Biochemist: A methionine near the end of cytidylate kinase from Ignicoccus hospitalis marks our target site, where a helix lies beside a strand. The binder is a 68-residue miniprotein.

The target sequence is: MTVVVISGPPGSGKSTVAKKLASELGLRFVSAGSVFRKLAEEIGVSLLELNEMALKDPEIDLRIDRMVLEEARRGNVVIEAHLGGWVAAPYADVNVYLTAPLEERAKRIARRDGISYEEALEEILSREEVQWIRFRKLYGFDVASLEIFDLVVNTALMGPEAVVETIKRMLL

The starting binder is: MKIRINNLELGETVATIIIKGKVLTLVDKDGNVVAVAKDLTPEVIESIVEVIKDFYAEDGPVELEVEN

Predicted complex (target, then binder):
Amino acid sequence: MTVVVISGPPGSGKSTVAKKLASELGLRFVSAGSVFRKLAEEIGVSLLELNEMALKDPEIDLRIDRMVLEEARRGNVVIEAHLGGWVAAPYADVNVYLTAPLEERAKRIARRDGISYEEALEEILSREEVQWIRFRKLYGFDVASLEIFDLVVNTALMGPEAVVETIKRMLL
Amino acid sequence: MKIRINNLELGETVATIIIKGKVLTLVDKDGNVVAVAKDLTPEVIESIVEVIKDFYAEDGPVELEVEN
Repeated sequence: MTVVVISGPPGSGKSTVAKKLASELGLRFVSAGSVFRKLAEEIGVSLLELNEMALKDPEIDLRIDRMVLEEARRGNVVIEAHLGGWVAAPYADVNVYLTAPLEERAKRIARRDGISYEEALEEILSREEVQWIRFRKLYGFDVASLEIFDLVVNTALMGPEAVVETIKRMLL
Repeated sequence: MKIRINNLELGETVATIIIKGKVLTLVDKDGNVVAVAKDLTPEVIESIVEVIKDFYAEDGPVELEVEN
């Protein structure tokens, strides 16, 4: 029964690593986005409506986190989320944090989304600040600390194939 | 973690593997930390060293440093 949790900010390469790892190991792949869509379907609202509800009602965020925890408890899964490593740490066999310099992450997002570097940078900064404030308020974690992670990688310096193989060896 | 401006295929040139107890640190030729893995068994450390050498030794030798 295998559980890998891959956390990191936007543009860190976490989706690429998580999907590749899950595919190569025959594990389920679960993202925070997929859990959010599942909740919207369960309660019969659009993604936009659910996002607006989450701004007003902290129980939406707690529900998402519980759904992520239930996926981790089922096992045989790679979970990919910005802050998932703090929530799902008790269940992770390997708890991974992927990052890259802000400028590199902005360049990656700008290329991917067809927007300017400045637009990507502004989007990252606004999303990250909101996520850190909300998470700290809800759980009291100091998300500036990376001590709970078994593996921390700068993906500007290490490619996804090497990261995936390293994680596989840590599962032995 | 030190941040560099990236035109980095340089991340594919891990030059040094530092082993200190249960912690493994990968470092590039310029001294930047590439990755840190911790709470490792000796068997896992050996396996990771093998993987890193497979990925990076073709671009030059990968040095091992063992610290206690």

How do they meet?

Structural biologist: All the structures and binding effects here are computed predictions, and none is measured. That methionine, the target's Met170, meets the binder's Ala37, Leu40 and Val44. The binder's fourth strand pairs with the target through backbone hydrogen bonds: Val34 to Asn154, Val36 to Val152 and Lys38 to Asp150. Its helix rests against the target's Ala162, Glu165, Thr166 and Arg169. Every substitution is in the binder, and residues numbered above 68 are the target's.

Biochemist: What does R4F do in the first strand?

Structural biologist: Arg4 has no stable contact with the target, and the calculation is indifferent to replacing it. Phe4 makes none either. Neighboring Ile3 gains packing while Glu50 loses its salt bridge to Arg169, perhaps an even trade. The starting sequence remains the working design.

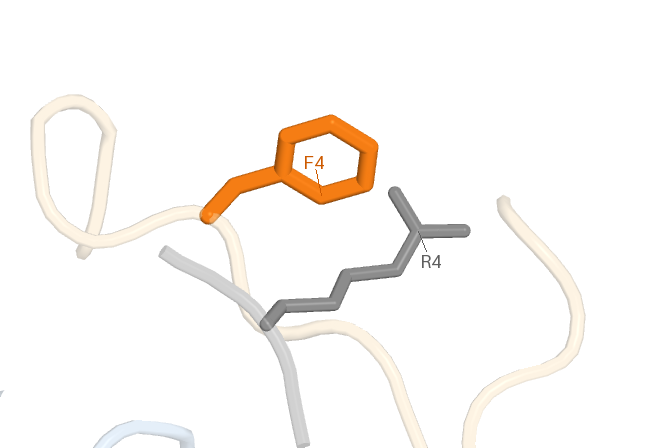
R4F, with the old binder overlaid on the new pose, the old side chain gray and the new orange; target residues, blue in close-ups, are too distant to appear. These views use one predicted model apiece and draw its polar contacts as dashes; a bond that most other predictions lack is treated as absent in the text.

Biochemist: And K20R, in the second strand?

Structural biologist: Lys20 lies outside the interface, and this variant is neither favored nor disfavored. Arginine keeps the positive charge and also finds no partner, so lysine stays.

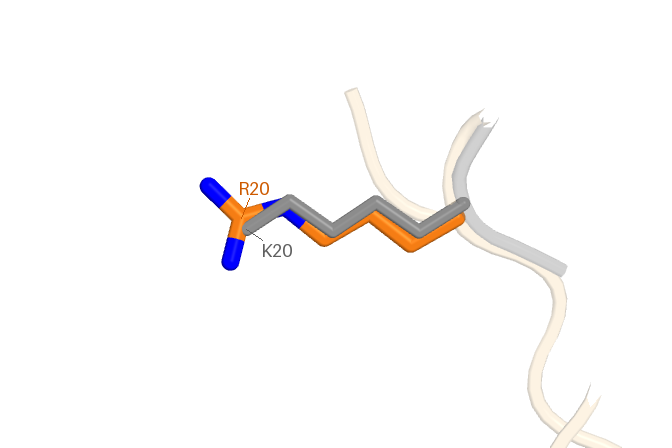
K20R, with no target residue near enough to draw.

Biochemist: What about K2S?

Structural biologist: Lys2, in the first strand, has no lasting hold on the target. The substitution is strongly favored by the calculation and enters the working design. It removes a long, charged side chain, but Ser2 makes no steady contact either, so the contacts leave the gain unexplained.

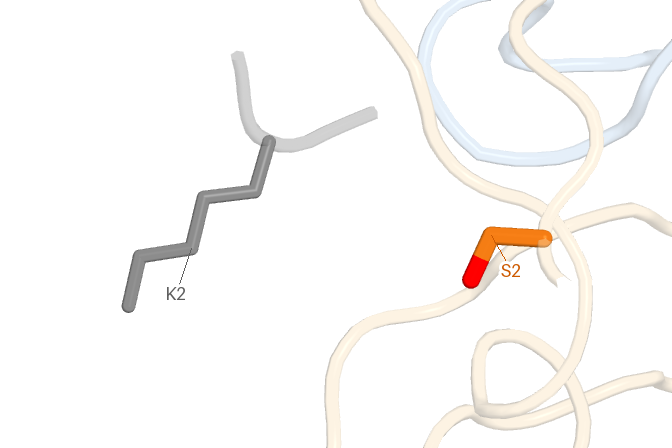
K2S, with the old binder overlaid on the new pose and no target residue nearby.

Biochemist: How does S47G fare in the helix?

Structural biologist: Ser47 hydrogen-bonds to Arg169 and lies against it. The calculation has no real preference. Glycine bonds to Arg169 through its backbone, which may compensate for the missing hydroxyl. Serine is retained.

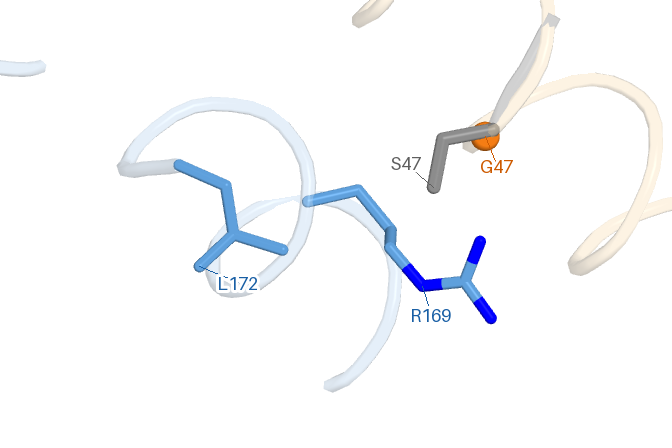
S47G beside the target's Arg169 and Leu172.

Biochemist: Suppose I48L and E58D come together.

Structural biologist: Both are helical positions: Ile48 touches Thr166 and Met170, while Glu58 has no regular partner. The pair is disfavored by the calculation and dropped. Leu48 keeps those neighbors and adds Arg169, and Asp58 stays free, but Leu40 loses Met170 and Tyr56 loses Ala162. Different branching might disturb the fit, though neither substitution is isolated.

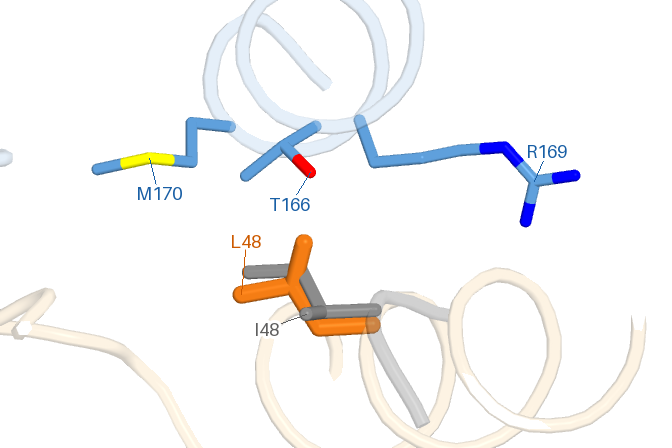
I48L among the target's Thr166, Arg169 and Met170.

Biochemist: What if I48L accompanies L8K and V36K?

Structural biologist: Ile48 starts as before, Val36 pairs with Val152, and loop residue Leu8 has no consistent contact in the working design. The result is about level, and none is kept. Leu48 again adds Arg169, and Lys36 preserves the backbone bond. Lys8 reaches Arg108, where repulsion between like charges may offset the added packing.

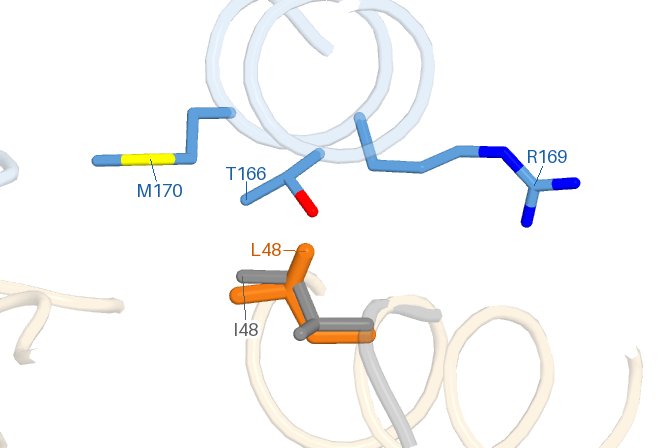
I48L in the triple variant, with the target's Thr166, Arg169 and Met170.

Biochemist: What happens with V34N and V36N on the pairing strand?

Structural biologist: Both valines make backbone bonds, and Val34 also nestles against Leu157 and Met158. The calculation favors this variant, which becomes the working design. The strand pairing survives, and Asn34 gives up Met158 but hydrogen-bonds to the backbone of Leu157, while Phe55 picks up Met158. An amide offers bonding that valine's side chain cannot, which may contribute.

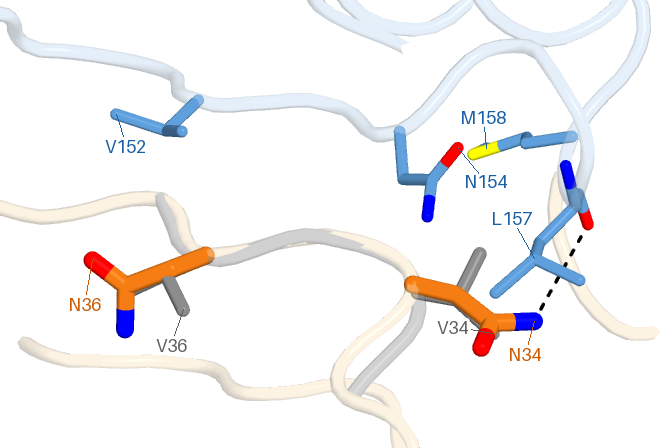
V34N and V36N with the target's Val152, Asn154, Leu157 and Met158.

Biochemist: And reversing just one, with N34V?

Structural biologist: Asn34 has bonds to Asn154 and Leu157. Its reversal is disfavored, so it stays. Valine recovers Met158 but lacks the Leu157 hydrogen bond, the pose shifts, and Lys38 loses its salt bridge to Glu147. Asparagine seems to help in this particular sequence.

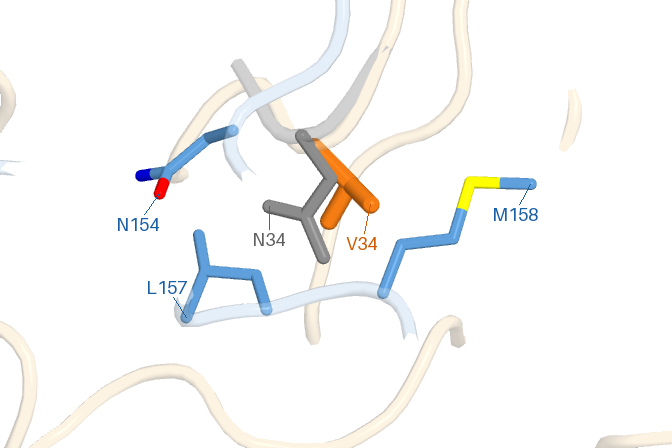
N34V beside the target's Asn154, Leu157 and Met158.

Biochemist: What about the other reversal, N36V?

Structural biologist: Asn36 meets only Val152, backbone to backbone. This variant is strongly disfavored by the calculation and set aside. Valine makes the same bond, and small rearrangements around Lys38 hardly explain so large an effect.

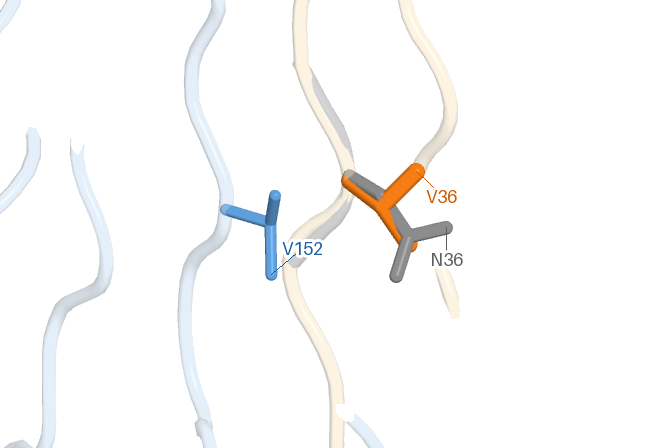
N36V opposite the target's Val152.

Biochemist: How do N7H and K53R do together?

Structural biologist: Neither Asn7 in the first strand nor Lys53 in the helix engages the target, and the prediction is essentially unchanged. Their replacements stay unengaged, although the Lys38 salt bridge to Glu147 disappears. Neither is adopted.

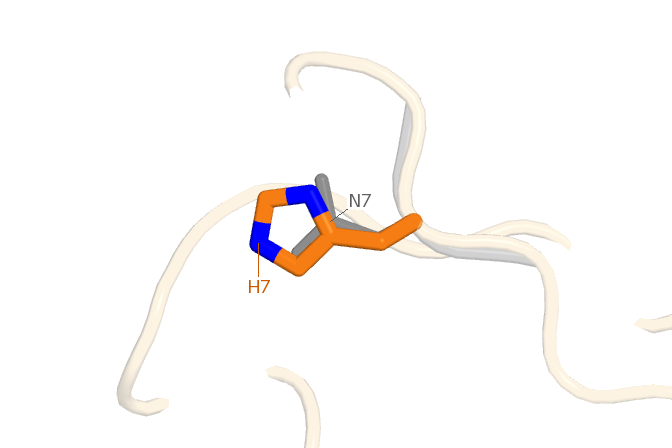
N7H, with no target residue within drawing range.

Biochemist: What does A37I do?

Structural biologist: Ala37 sets its methyl group against Met170 from the pairing strand. The calculation heavily disfavors isoleucine, so alanine remains. No reliable arrangement of the complex emerges, leaving only the inference that a bulky, branched side chain lacks room here.

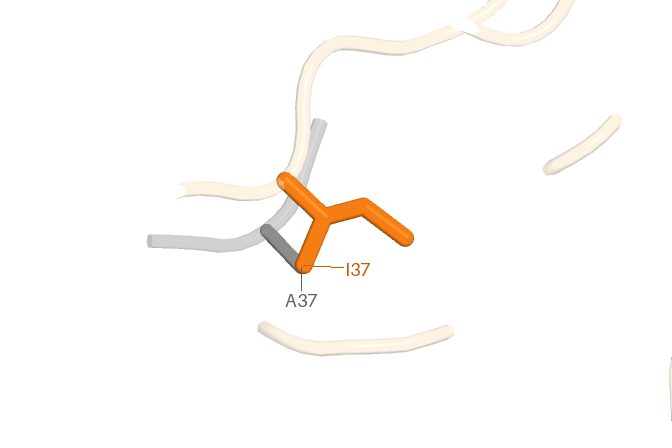
A37I, with the old binder overlaid on the new pose and no target residue close enough to show.

Biochemist: Back in the helix, what about S47F?

Structural biologist: Ser47 still holds Arg169 through a hydrogen bond and packing. Phenylalanine is strongly disfavored and is not kept. The ring touches Glu165, Thr166 and Arg169, but the hydrogen bond goes, Ala37 loses Met170 and Asn34 loses Leu157. Since glycine is tolerated, bulk is the likelier problem than the missing hydroxyl.

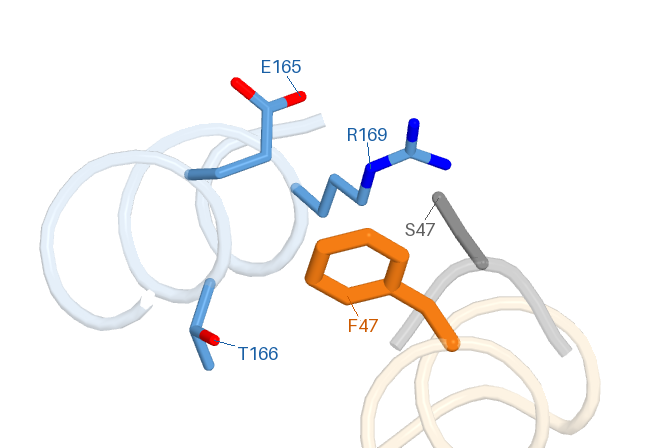
S47F against the target's Glu165, Thr166 and Arg169.

Biochemist: And V51Q, a turn further along?

Structural biologist: Val51 fits among Ala162, Glu165 and Arg169. Glutamine is disfavored by a wide margin, and valine stays. The variant cannot be placed on the target with confidence. A compact nonpolar group probably suits the alanine and the carbon stretches of those charged side chains better than a long amide does.

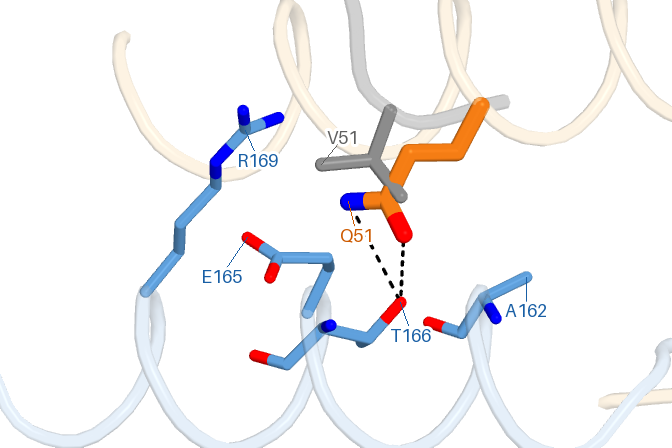
V51Q with the target's Ala162, Glu165, Thr166 and Arg169.

Biochemist: What comes of combining N7H, K20E and N36V?

Structural biologist: Asn7 and Lys20 are off the interface, and Asn36 pairs with Val152. The combination is slightly favored by the calculation, and all three join the working design. Val36 keeps the backbone bond, His7 and Glu20 find no partners, and Asn32 now touches Leu157. Because N36V alone is strongly disfavored, its effect apparently depends on the surrounding sequence, in a way the contacts do not reveal.

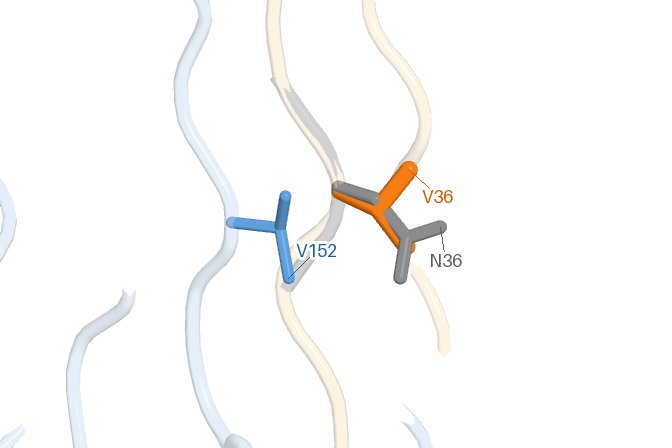
N36V in the combined variant, facing the target's Val152.

Biochemist: From there, how does N34L fare?

Structural biologist: Asn34 still pairs with Asn154 and both touches and hydrogen-bonds to Leu157. Leucine comes out about even and is not adopted. It keeps the pairing and packing without the side-chain hydrogen bond, suggesting that this bond is dispensable here.

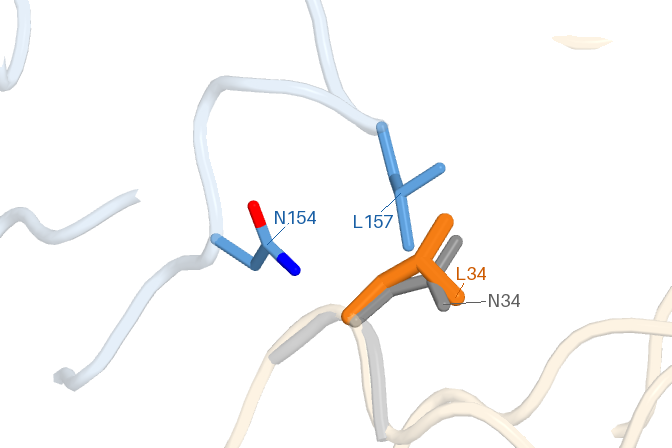
N34L beside the target's Asn154 and Leu157.

Biochemist: And N34V in this background?

Structural biologist: Asn34 starts with those same contacts. This time the calculation favors valine, and it is carried forward. Val34 pairs with Asn154 and reaches both Leu157 and Met158, a plausible hydrophobic match. Yet it has those contacts in the earlier, disfavored variant too, so the difference presumably arises from positions 7, 20 or 36.

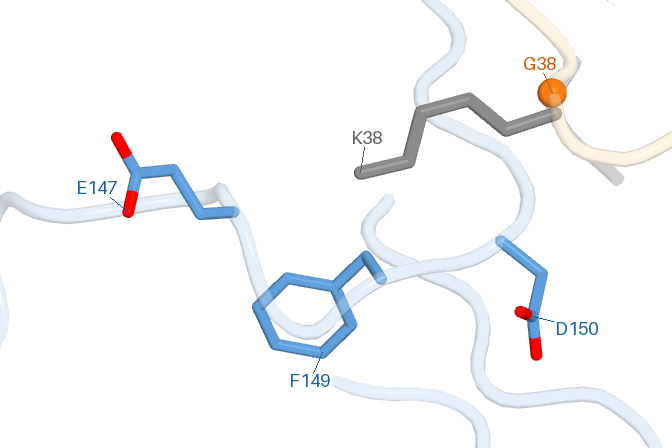
N34V with the target's Asn154, Leu157 and Met158.

Biochemist: Before that N34V comes K38G, made on the working design that still has Asn34. How does it fare?

Structural biologist: Lys38 ends the pairing strand, bonding to Asp150 through its backbone and to the backbone of Glu147 through its side chain. Glycine is strongly disfavored by the calculation, so lysine is retained. The Asp150 bond survives, but the Glu147 bond goes, as do the Ala37 contact with Met170 and the Ser47 hydrogen bond to Arg169. Losing a positive anchor beside acidic residues, while making the strand more flexible, probably loosens the interface.

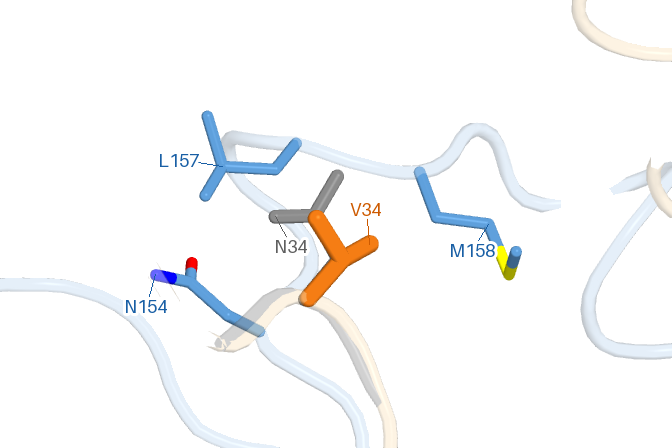
Close-up of the substituted binder position and its neighboring target residues.

Biochemist: With Val34 in the working design, what does V34F do?

Structural biologist: Val34 pairs with Asn154 and covers Leu157 and Met158. The calculation leans neither way, so valine stays. Phenylalanine keeps the same partners, suggesting room for a ring. Elsewhere Ile52 gains Met158 while Ile48 loses Met170.

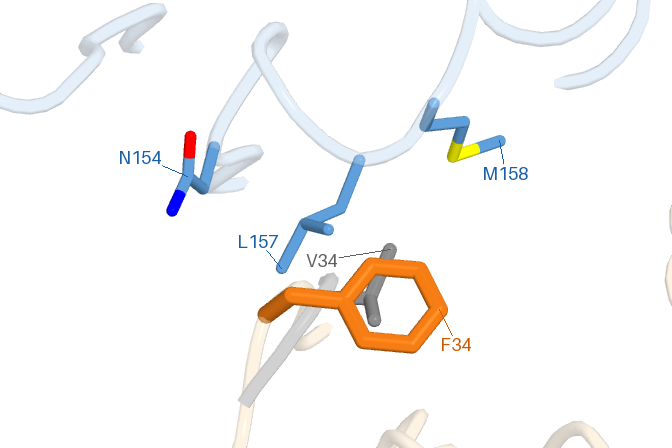
V34F against the target's Asn154, Leu157 and Met158.

Biochemist: And A35M with L40F?

Structural biologist: Ala35 touches Val153 from the strand, and Leu40 touches Met170 from a loop. There is no appreciable change, and neither is kept. Met35 extends to Leu151, but Phe40 and Ala37 both lack contact with Met170, so gains and losses may cancel.

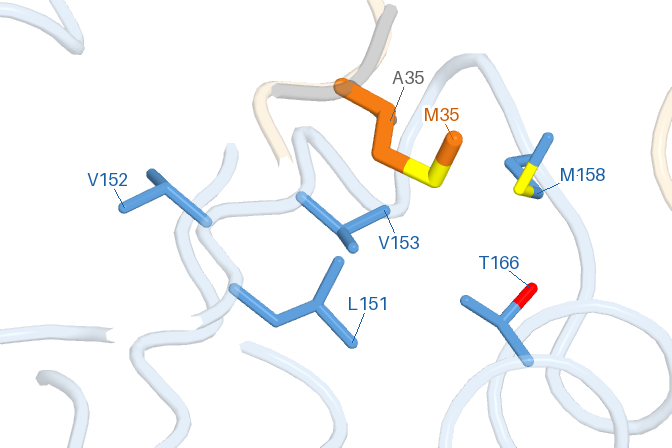
A35M with the target's Leu151, Val152, Val153, Met158 and Thr166.

Biochemist: Which design is best overall?

Structural biologist: The one carrying K2S, N7H and K20E, with both strand valines restored: MSIRINHLELGETVATIIIEGKVLTLVDKDGNVVAVAKDLTPEVIESIVEVIKDFYAEDGPVELEVEN

It is strongly favored over the start, and its predicted interface is confident. None of the three changed residues steadily touches the target, so direct contacts do not explain the improvement.

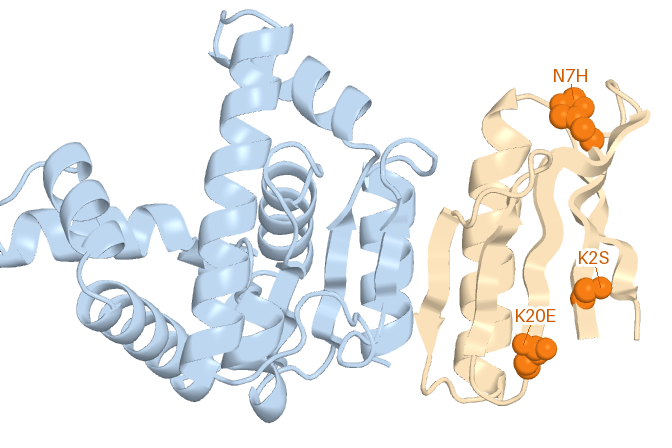
The final complex, with the target pale blue, the binder pale orange and side chains that differ from the start as orange spheres.

Biochemist: So what does this target want from a binder?

Structural biologist: The predictions favor a strand whose positions 34, 36 and 38 pair with the target's Asn154, Val152 and Asp150, with Lys38 reaching Glu147. Position 34 accepts several side chains against Leu157, and the choice of valine or asparagine at 34 and 36 depends on the rest of the sequence. Around the target's Met170, they favor a small Ala37 with aliphatic Leu40, Val44 and Ile48. Along the helix, they favor a small residue at 47 that can hydrogen-bond to Arg169 and a compact, nonpolar Val51, with Phe55 covering Met158 and Ala162. They argue against bulk at 37 or 47, a long polar side chain at 51, and glycine at 38.